# Mutating a minibinder against a TraR/DksA family regulator

The target is a TraR/DksA family transcriptional regulator from Intrasporangiaceae.

Target sequence: MAKGTTKPTAAGVRAETLPVLPGEEPWTDAEVEEVRQQLLTSIESLTAEIATAEADLADLMRDFGQGAGDDEADSGAKQYERDHEIALTNSARTMLAEAREALERLDNGTFGVCDSCGGPIGKARLQFAPRVVLCVACKTKQERR

Starting binder sequence: QPTAKELFASKEGLEALRAIKKAAKSNDDKELKKIARIYKKKFKKSKNPYERDFLLTLIETAKSLTGPNKEHLKSFEKQLKKLEAAQ

The two are predicted to dock like this:
Amino acid sequence: MAKGTTKPTAAGVRAETLPVLPGEEPWTDAEVEEVRQQLLTSIESLTAEIATAEADLADLMRDFGQGAGDDEADSGAKQYERDHEIALTNSARTMLAEAREALERLDNGTFGVCDSCGGPIGKARLQFAPRVVLCVACKTKQERR
Amino acid sequence: QPTAKELFASKEGLEALRAIKKAAKSNDDKELKKIARIYKKKFKKSKNPYERDFLLTLIETAKSLTGPNKEHLKSFEKQLKKLEAAQ
């Protein structure tokens, strides 16, 4: 049975139930919707960017890969440029995965819950960096190790 | 002691966010990385949980705007404008 024509998790997750830090005001529906739209836009943009980068890399490999050109004699600058472009594309793939996971957390009501301790991440931080998954305390422990 | 929201709205907070915006708009990845390093040093010394939240947000924002993803810049600019308008 469909839960009507609307998805109940999205419609049923009230913004004020999302966690905030002590001293922060509750999330409003407008603030949550802004984060949702940021994530949707990011997903769309990153998907297109990755597809373009993959096509460009494939063309580059084909054009110079007349000799499977990984080991071209003038390799230093060319290898650096290819490795740099691959690293940027992989970074974009990581960001895409994180944005999708953040959107899922909005839809299932776990947005703002620290993956490590279950406590609040912080609304202010999530408004600027909605893909983060650890609160400050847990992030601090991760970096000290 | 000021909350993270109050720190973002402070003169110093707005100046930091504006510096991040300027570097991101000019595609200055070196400046964005420099900003992140400066605030990471301050973060390591800070004991105030609200200040730590503020500093970590600046670090994460600068890192997220490094590289080619310009759609994140639009969202960042919108959030900064809201913060400035609340003054």

All structures and binding outcomes here are computed predictions, and none has been measured.

## Lys40Met and Phe43Met

Q: What happens when binder helix 3 takes two methionines?

A: The variant ranks lower than the starting design, which remains the current lead. Phe43 originally rests against target Val136, while Lys40 only grazes target Glu143. The variant cannot be placed reliably on the target, so its contacts offer no explanation.

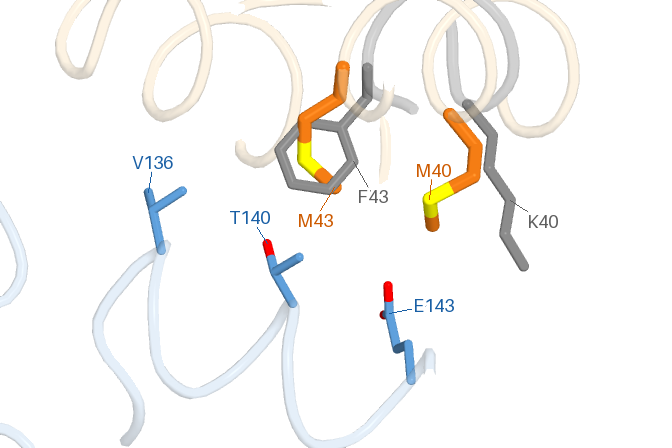
Lys40Met and Phe43Met, with old side chains gray, new ones orange, and target Val136, Thr140 and Glu143 blue. Throughout, dashed lines are the polar contacts of just the one model drawn; the text counts only contacts that most of the models share.

## Lys40Arg and Phe43Asp

Q: How do charged replacements fare at the same positions?

A: Predicted affinity decreases, and the pair is dropped. Arginine preserves the charge at position 40, whereas aspartate would put a carboxylate beside the target's hydrophobic Val136. That mismatch is plausible, but no dependable model confirms it.

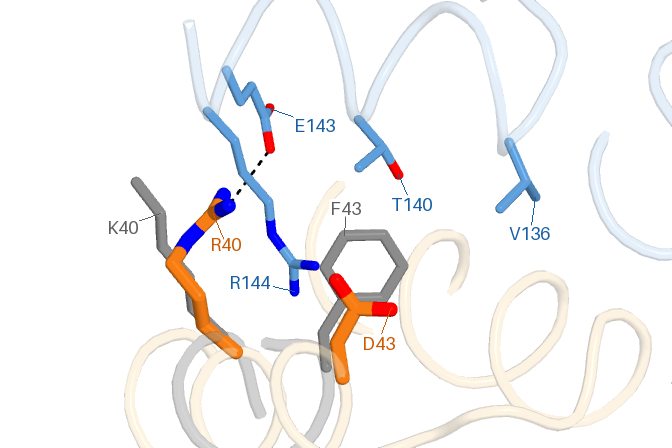
Lys40Arg and Phe43Asp near target Val136, Thr140, Glu143 and Arg144.

## Asp53Asn and Glu60Ile

Q: What follows from removing two negative charges on helix 4?

A: The change is computed to be unfavorable. In the current lead, Asp53 lies near the similarly charged target Glu24, while Glu60 forms a salt bridge with target Arg125. Losing that attraction may outweigh any relief from repulsion, though the variant's placement is uncertain.

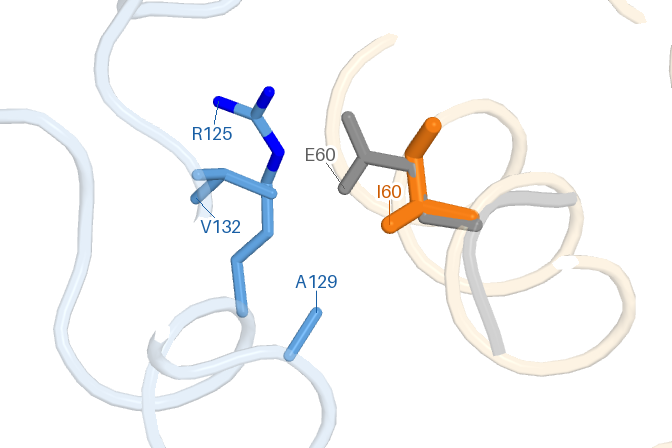
Glu60Ile overlaid on the earlier design's pose, with target Arg125, Ala129 and Val132.

## Glu60Gln and Leu80Met

Q: How do these conservative mutations in helices 4 and 5 perform?

A: They give a poorer predicted binder with no trustworthy bound arrangement. Leu80 only brushes target Phe128 beforehand. Glutamine keeps the shape of Glu60 but lacks the charge that pairs with target Arg125, which may be the costlier change.

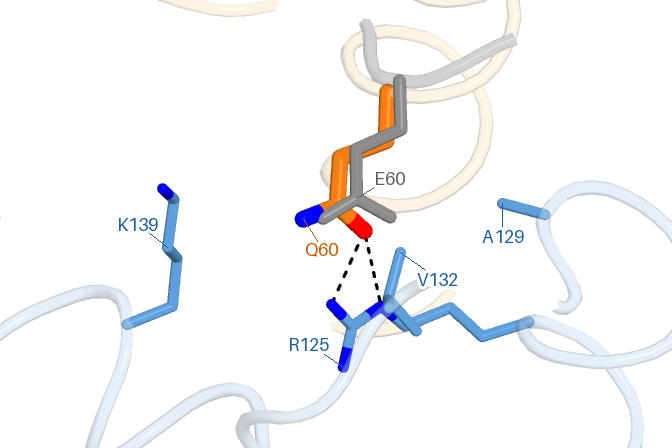
Glu60Gln beside target Arg125, Val132 and Lys139.

## Tyr50Lys and Glu60Gln

Q: What if Glu60Gln comes with a lysine earlier in helix 4?

A: This pair is predicted to weaken binding, so the starting design stays. Tyr50 donates a hydrogen bond to the backbone of target Pro22. Replacing it while neutralizing Glu60 probably sacrifices two polar anchors, although the new complex is too uncertain to inspect.

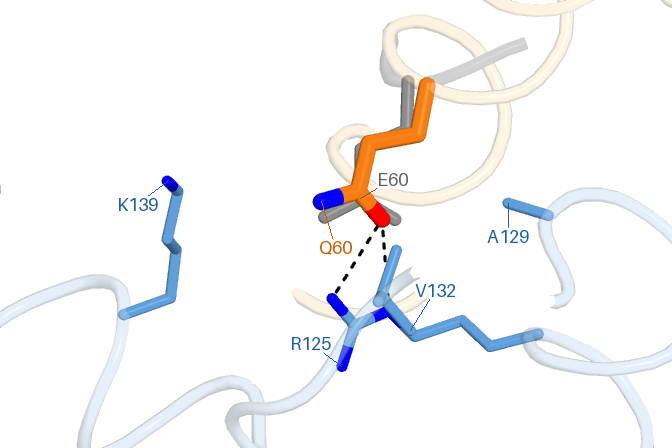
Glu60Gln among target Arg125, Ala129, Val132 and Lys139.

## Phe8Leu and Ser75Asn

Q: What comes of a smaller hydrophobic residue in helix 1 and an amide in helix 5?

A: Predicted affinity increases greatly, and this variant becomes the current lead. Leu8 gives up most of phenylalanine's packing against target Ala124 and Phe128. Asn75 keeps serine's hydrogen bond to target Gln38 and, with its longer reach, adds one to the backbone of target Gln127. That bond may explain the gain, but neither mutation is tested alone.

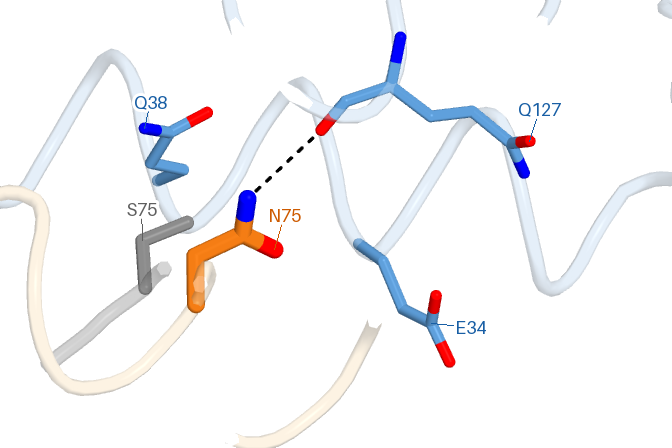
Ser75Asn with target Glu34, Gln38 and Gln127.

## Leu56Phe and Glu60Lys

Q: How does helix 4 respond to an aromatic ring and a charge reversal?

A: The variant ranks far lower and has no credible docked structure. In the current lead, Leu56 nestles against target Arg125, Val136 and Lys139. Phenylalanine might crowd that site, while Lys60 would face the positive arginine that Glu60 attracts.

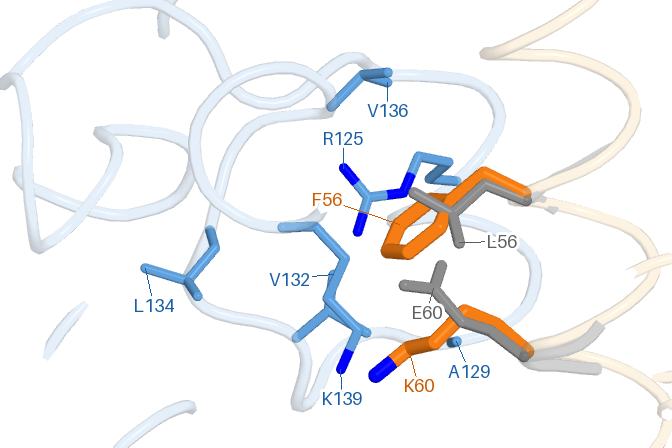
Leu56Phe and Glu60Lys overlaid on the earlier design's pose, with target Arg125, Val132, Val136 and Lys139.

## Phe43Trp and Glu60Val

Q: What results from enlarging position 43 and making position 60 nonpolar?

A: Predicted affinity decreases sharply. Tryptophan adds bulk where Phe43 meets target Val136, and valine cannot reproduce the Glu60 salt bridge to target Arg125. Either could matter, since the variant's position on the target is unresolved.

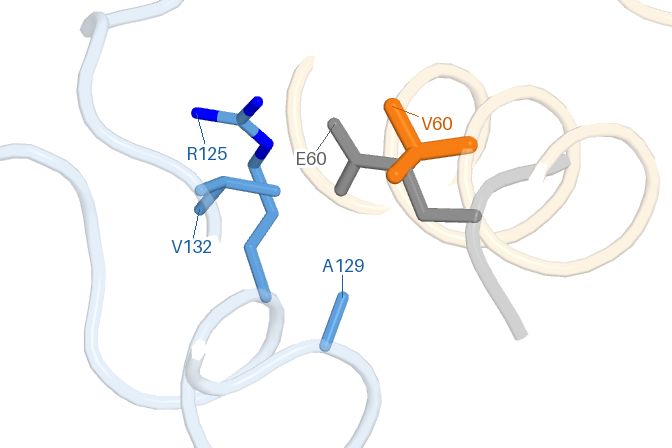
Glu60Val near target Arg125, Ala129 and Val132.

## Lys33Glu and Tyr50Leu

Q: How does a charge reversal in helix 3 combine with leucine at position 50?

A: The ranking is about the same, and the current lead is kept. Position 33 has no persistent target contact either way. Leu50 loses tyrosine's light touch on target Pro22, while binder Thr3 settles against target Gly23. Tyr50 therefore seems dispensable in this design.

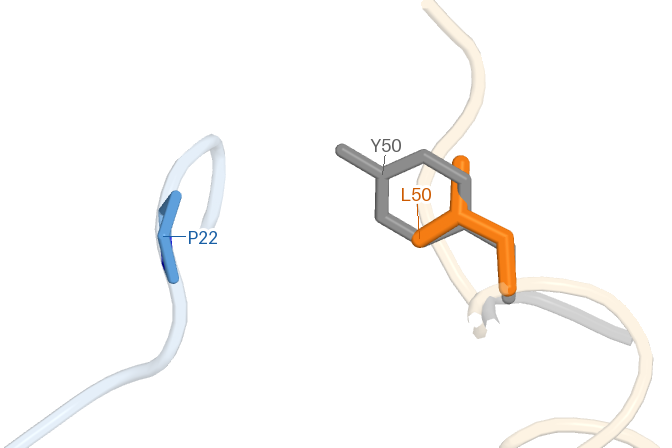
Tyr50Leu beside target Pro22.

## Gln79His and Lys82Thr

Q: What do histidine and threonine do late in helix 5?

A: They make a much poorer predicted binder. Target Glu34 loses both its hydrogen bond from Gln79 and its salt bridge with Lys82, and binder Asn75 loses its bond to the target Gln127 backbone. His79 still lies against target Gln127 and Phe128. New contacts, from Leu8 to target Phe128 and from Asp53 to target Arg125, apparently cannot replace that polar network.

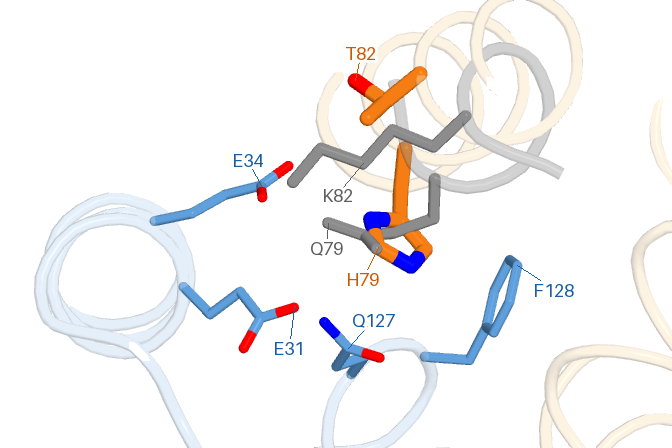
Gln79His and Lys82Thr with target Glu34, Gln127 and Phe128.

## Thr57Ser and Glu60Gln

Q: What is the effect of removing a methyl group and a charge from helix 4?

A: It is computed to be strongly unfavorable. Thr57 sits against target Arg125 and Phe128, and Glu60 pairs with the same arginine. Both mutations could loosen this patch, though no reliable structure shows how.

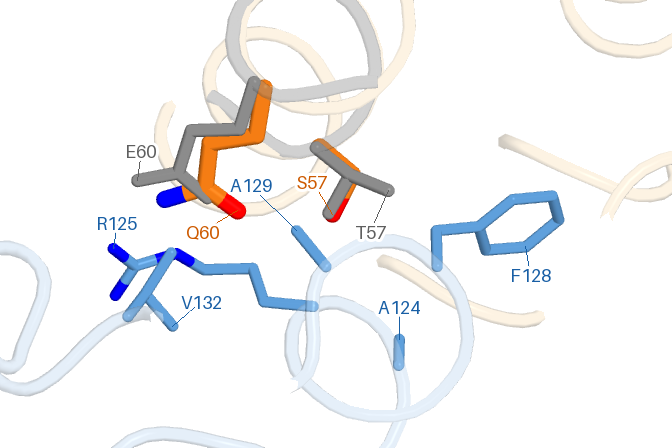
Thr57Ser and Glu60Gln overlaid on the earlier design's pose, with target Arg125, Phe128 and Val132.

## Lys40Ala and His72Leu

Q: How do these nonpolar replacements in helices 3 and 5 compare with the current lead?

A: Predicted affinity is essentially unchanged, and neither is carried forward. Ala40 gives up a marginal contact with target Glu143. Leu72 exchanges histidine's hydrogen bond to target Ser42 for packing against target Gln38, perhaps an even trade.

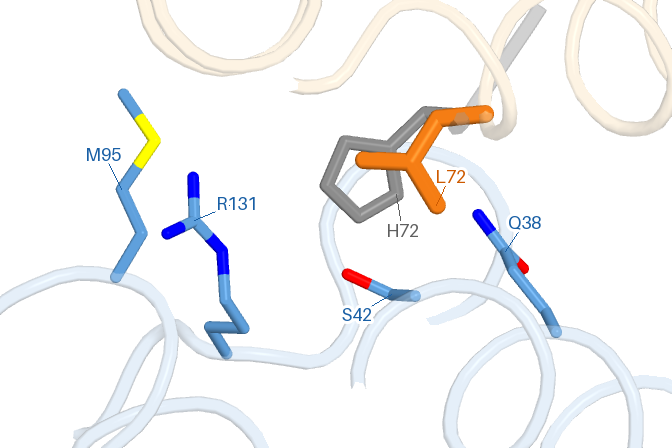
His72Leu near target Gln38, Ser42 and Arg131.

## Phe43His and Asn69Arg

Q: What happens with histidine in helix 3 and arginine in the loop before helix 5?

A: The variant ranks lower. Arg69 trades a hydrogen bond to target Ser45 for a salt bridge with target Glu49 and contact with target Ala92 and Met95, while binder Glu71 takes over the bond to that serine. His43 leaves target Val136 and only skims target Thr140. Polarity may suit position 43 poorly, but the contacts do not clearly explain the decline.

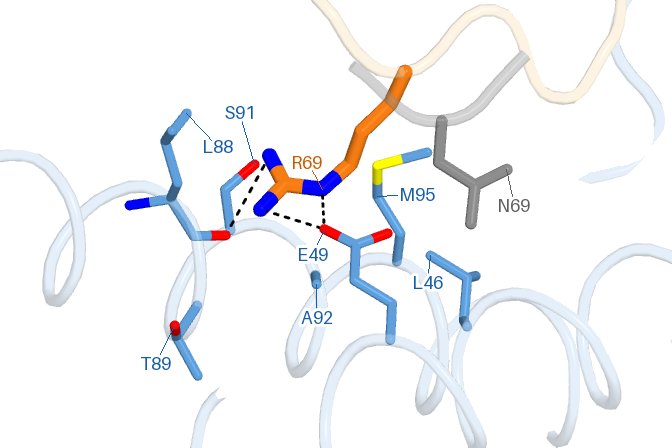
Asn69Arg with target Glu49, Ala92 and Met95.

## Thr61Ser and Glu71Leu

Q: How does serine in helix 4 fare alongside leucine in that loop?

A: The pair is predicted to strengthen binding, and both mutations join the current lead. Glu71 hardly reaches target Ser42 and Ser45, whereas Leu71 fits against target Ser42 and Leu46. Ser61 keeps little of threonine's contact with target Phe128. The new hydrophobic packing is the likelier source of the gain, though it is not isolated.

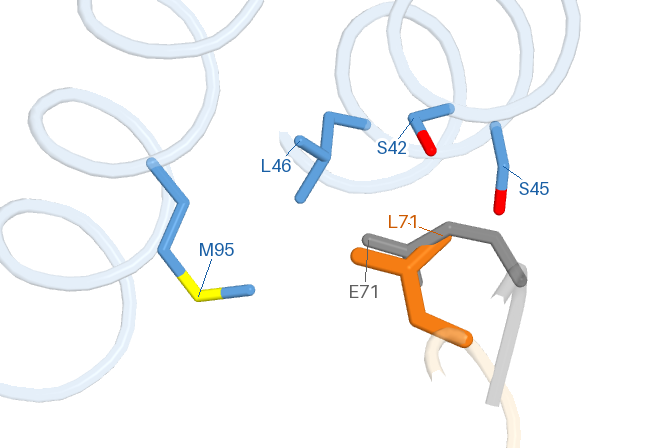
Glu71Leu beside target Ser42, Ser45 and Leu46.

## Thr3Asn and Leu83Phe

Q: What do mutations near the binder's two ends bring?

A: Predicted affinity decreases, and both are discarded. Asn3 draws away from target Gly23, while Phe83 contacts target Phe128 as leucine does. Binder Leu71 also loses its packing against target Ser42, which suggests a subtle shift across the interface.

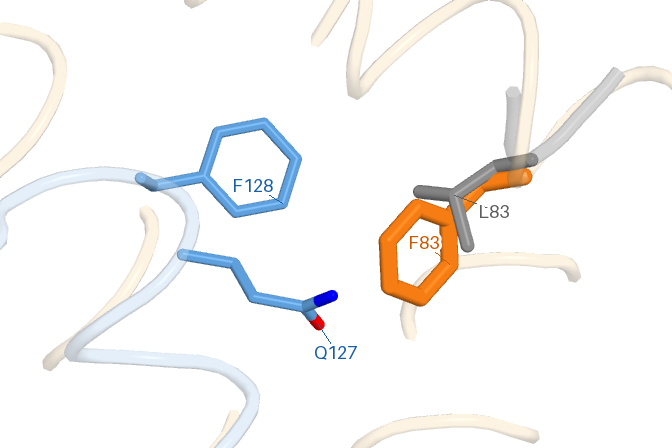
Leu83Phe with target Gln127 and Phe128.

## Phe43Leu and Asp53Asn

Q: What follows when leucine at position 43 accompanies a neutral position 53?

A: The variant ranks higher and becomes the current lead. Asn53 removes the negative charge near target Glu24 and lies against target Leu21 and Val136. Leu43 has only faint contact with that valine, but binder Arg52 now leans on it, and Glu60 adds packing against target Arg125. Relieved repulsion is a plausible cause, which would point to Glu60Ile as the liability in the earlier Asp53Asn pair.

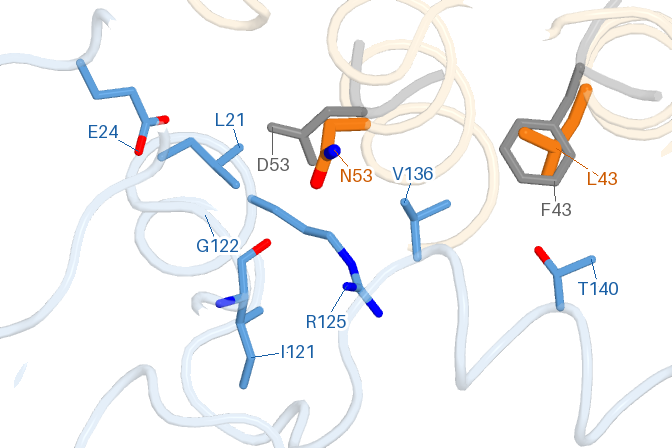
Phe43Leu and Asp53Asn near target Leu21, Glu24, Arg125 and Val136.

## His72Leu and Asn75Leu

Q: How do two leucines perform early in helix 5?

A: They are predicted to weaken binding greatly, so the current lead stands. His72 there hydrogen-bonds to target Arg131, and Asn75 to the target Gln127 backbone. Both leucines contact target Pro130 but cannot make those bonds, and packing on target Arg125 shifts from Glu60 to Asn53 and Thr57. Because His72Leu is tolerated in an earlier pair, Asn75Leu is the stronger suspect, although the surrounding design differs.

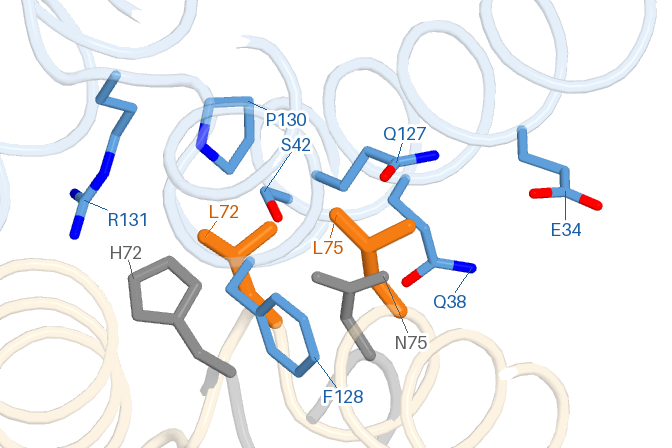
His72Leu and Asn75Leu with target Gln38, Gln127, Pro130 and Arg131.

## The resulting design and what the target wants

The best design carries Phe8Leu, Phe43Leu, Asp53Asn, Thr61Ser, Glu71Leu and Ser75Asn, and it ranks far higher than the start, with a confidently predicted interface.

Final binder sequence: QPTAKELLASKEGLEALRAIKKAAKSNDDKELKKIARIYKKKLKKSKNPYERNFLLTLIESAKSLTGPNKLHLKNFEKQLKKLEAAQ

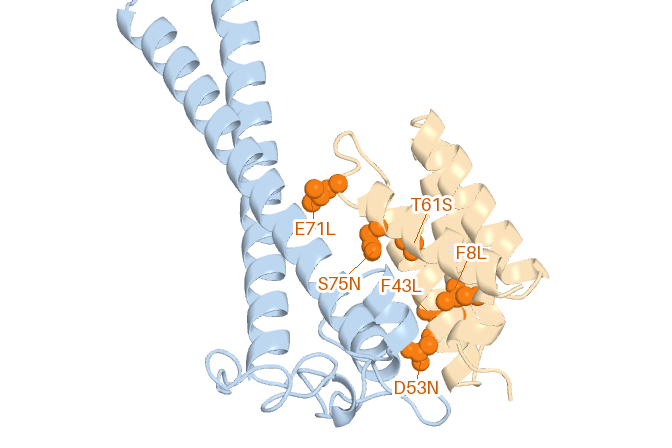
The whole final complex, with the target pale blue, the binder pale orange and the mutated side chains as orange spheres.

The predictions favor an interface carried mainly by binder helices 4 and 5, though paired mutations make each preference an inference. On helix 4, they favor glutamate at 60 facing target Arg125, leucine at 56 against target Val136, and a neutral amide at 53 near target Glu24. On helix 5, they favor polar partners: Asn75 for the target Gln127 backbone, and Gln79 and Lys82 for target Glu34.

Nonpolar contact appears to suit loop position 71, beside target Leu46, and the surroundings of target Phe128, which binder Leu17, Thr57, Phe76 and Leu83 cover. The predictions argue against replacing Glu60, since every variant that does so ranks lower, and against giving up the polar contacts at 75, 79 and 82. More tentatively, they disfavor polar or very bulky side chains at 43.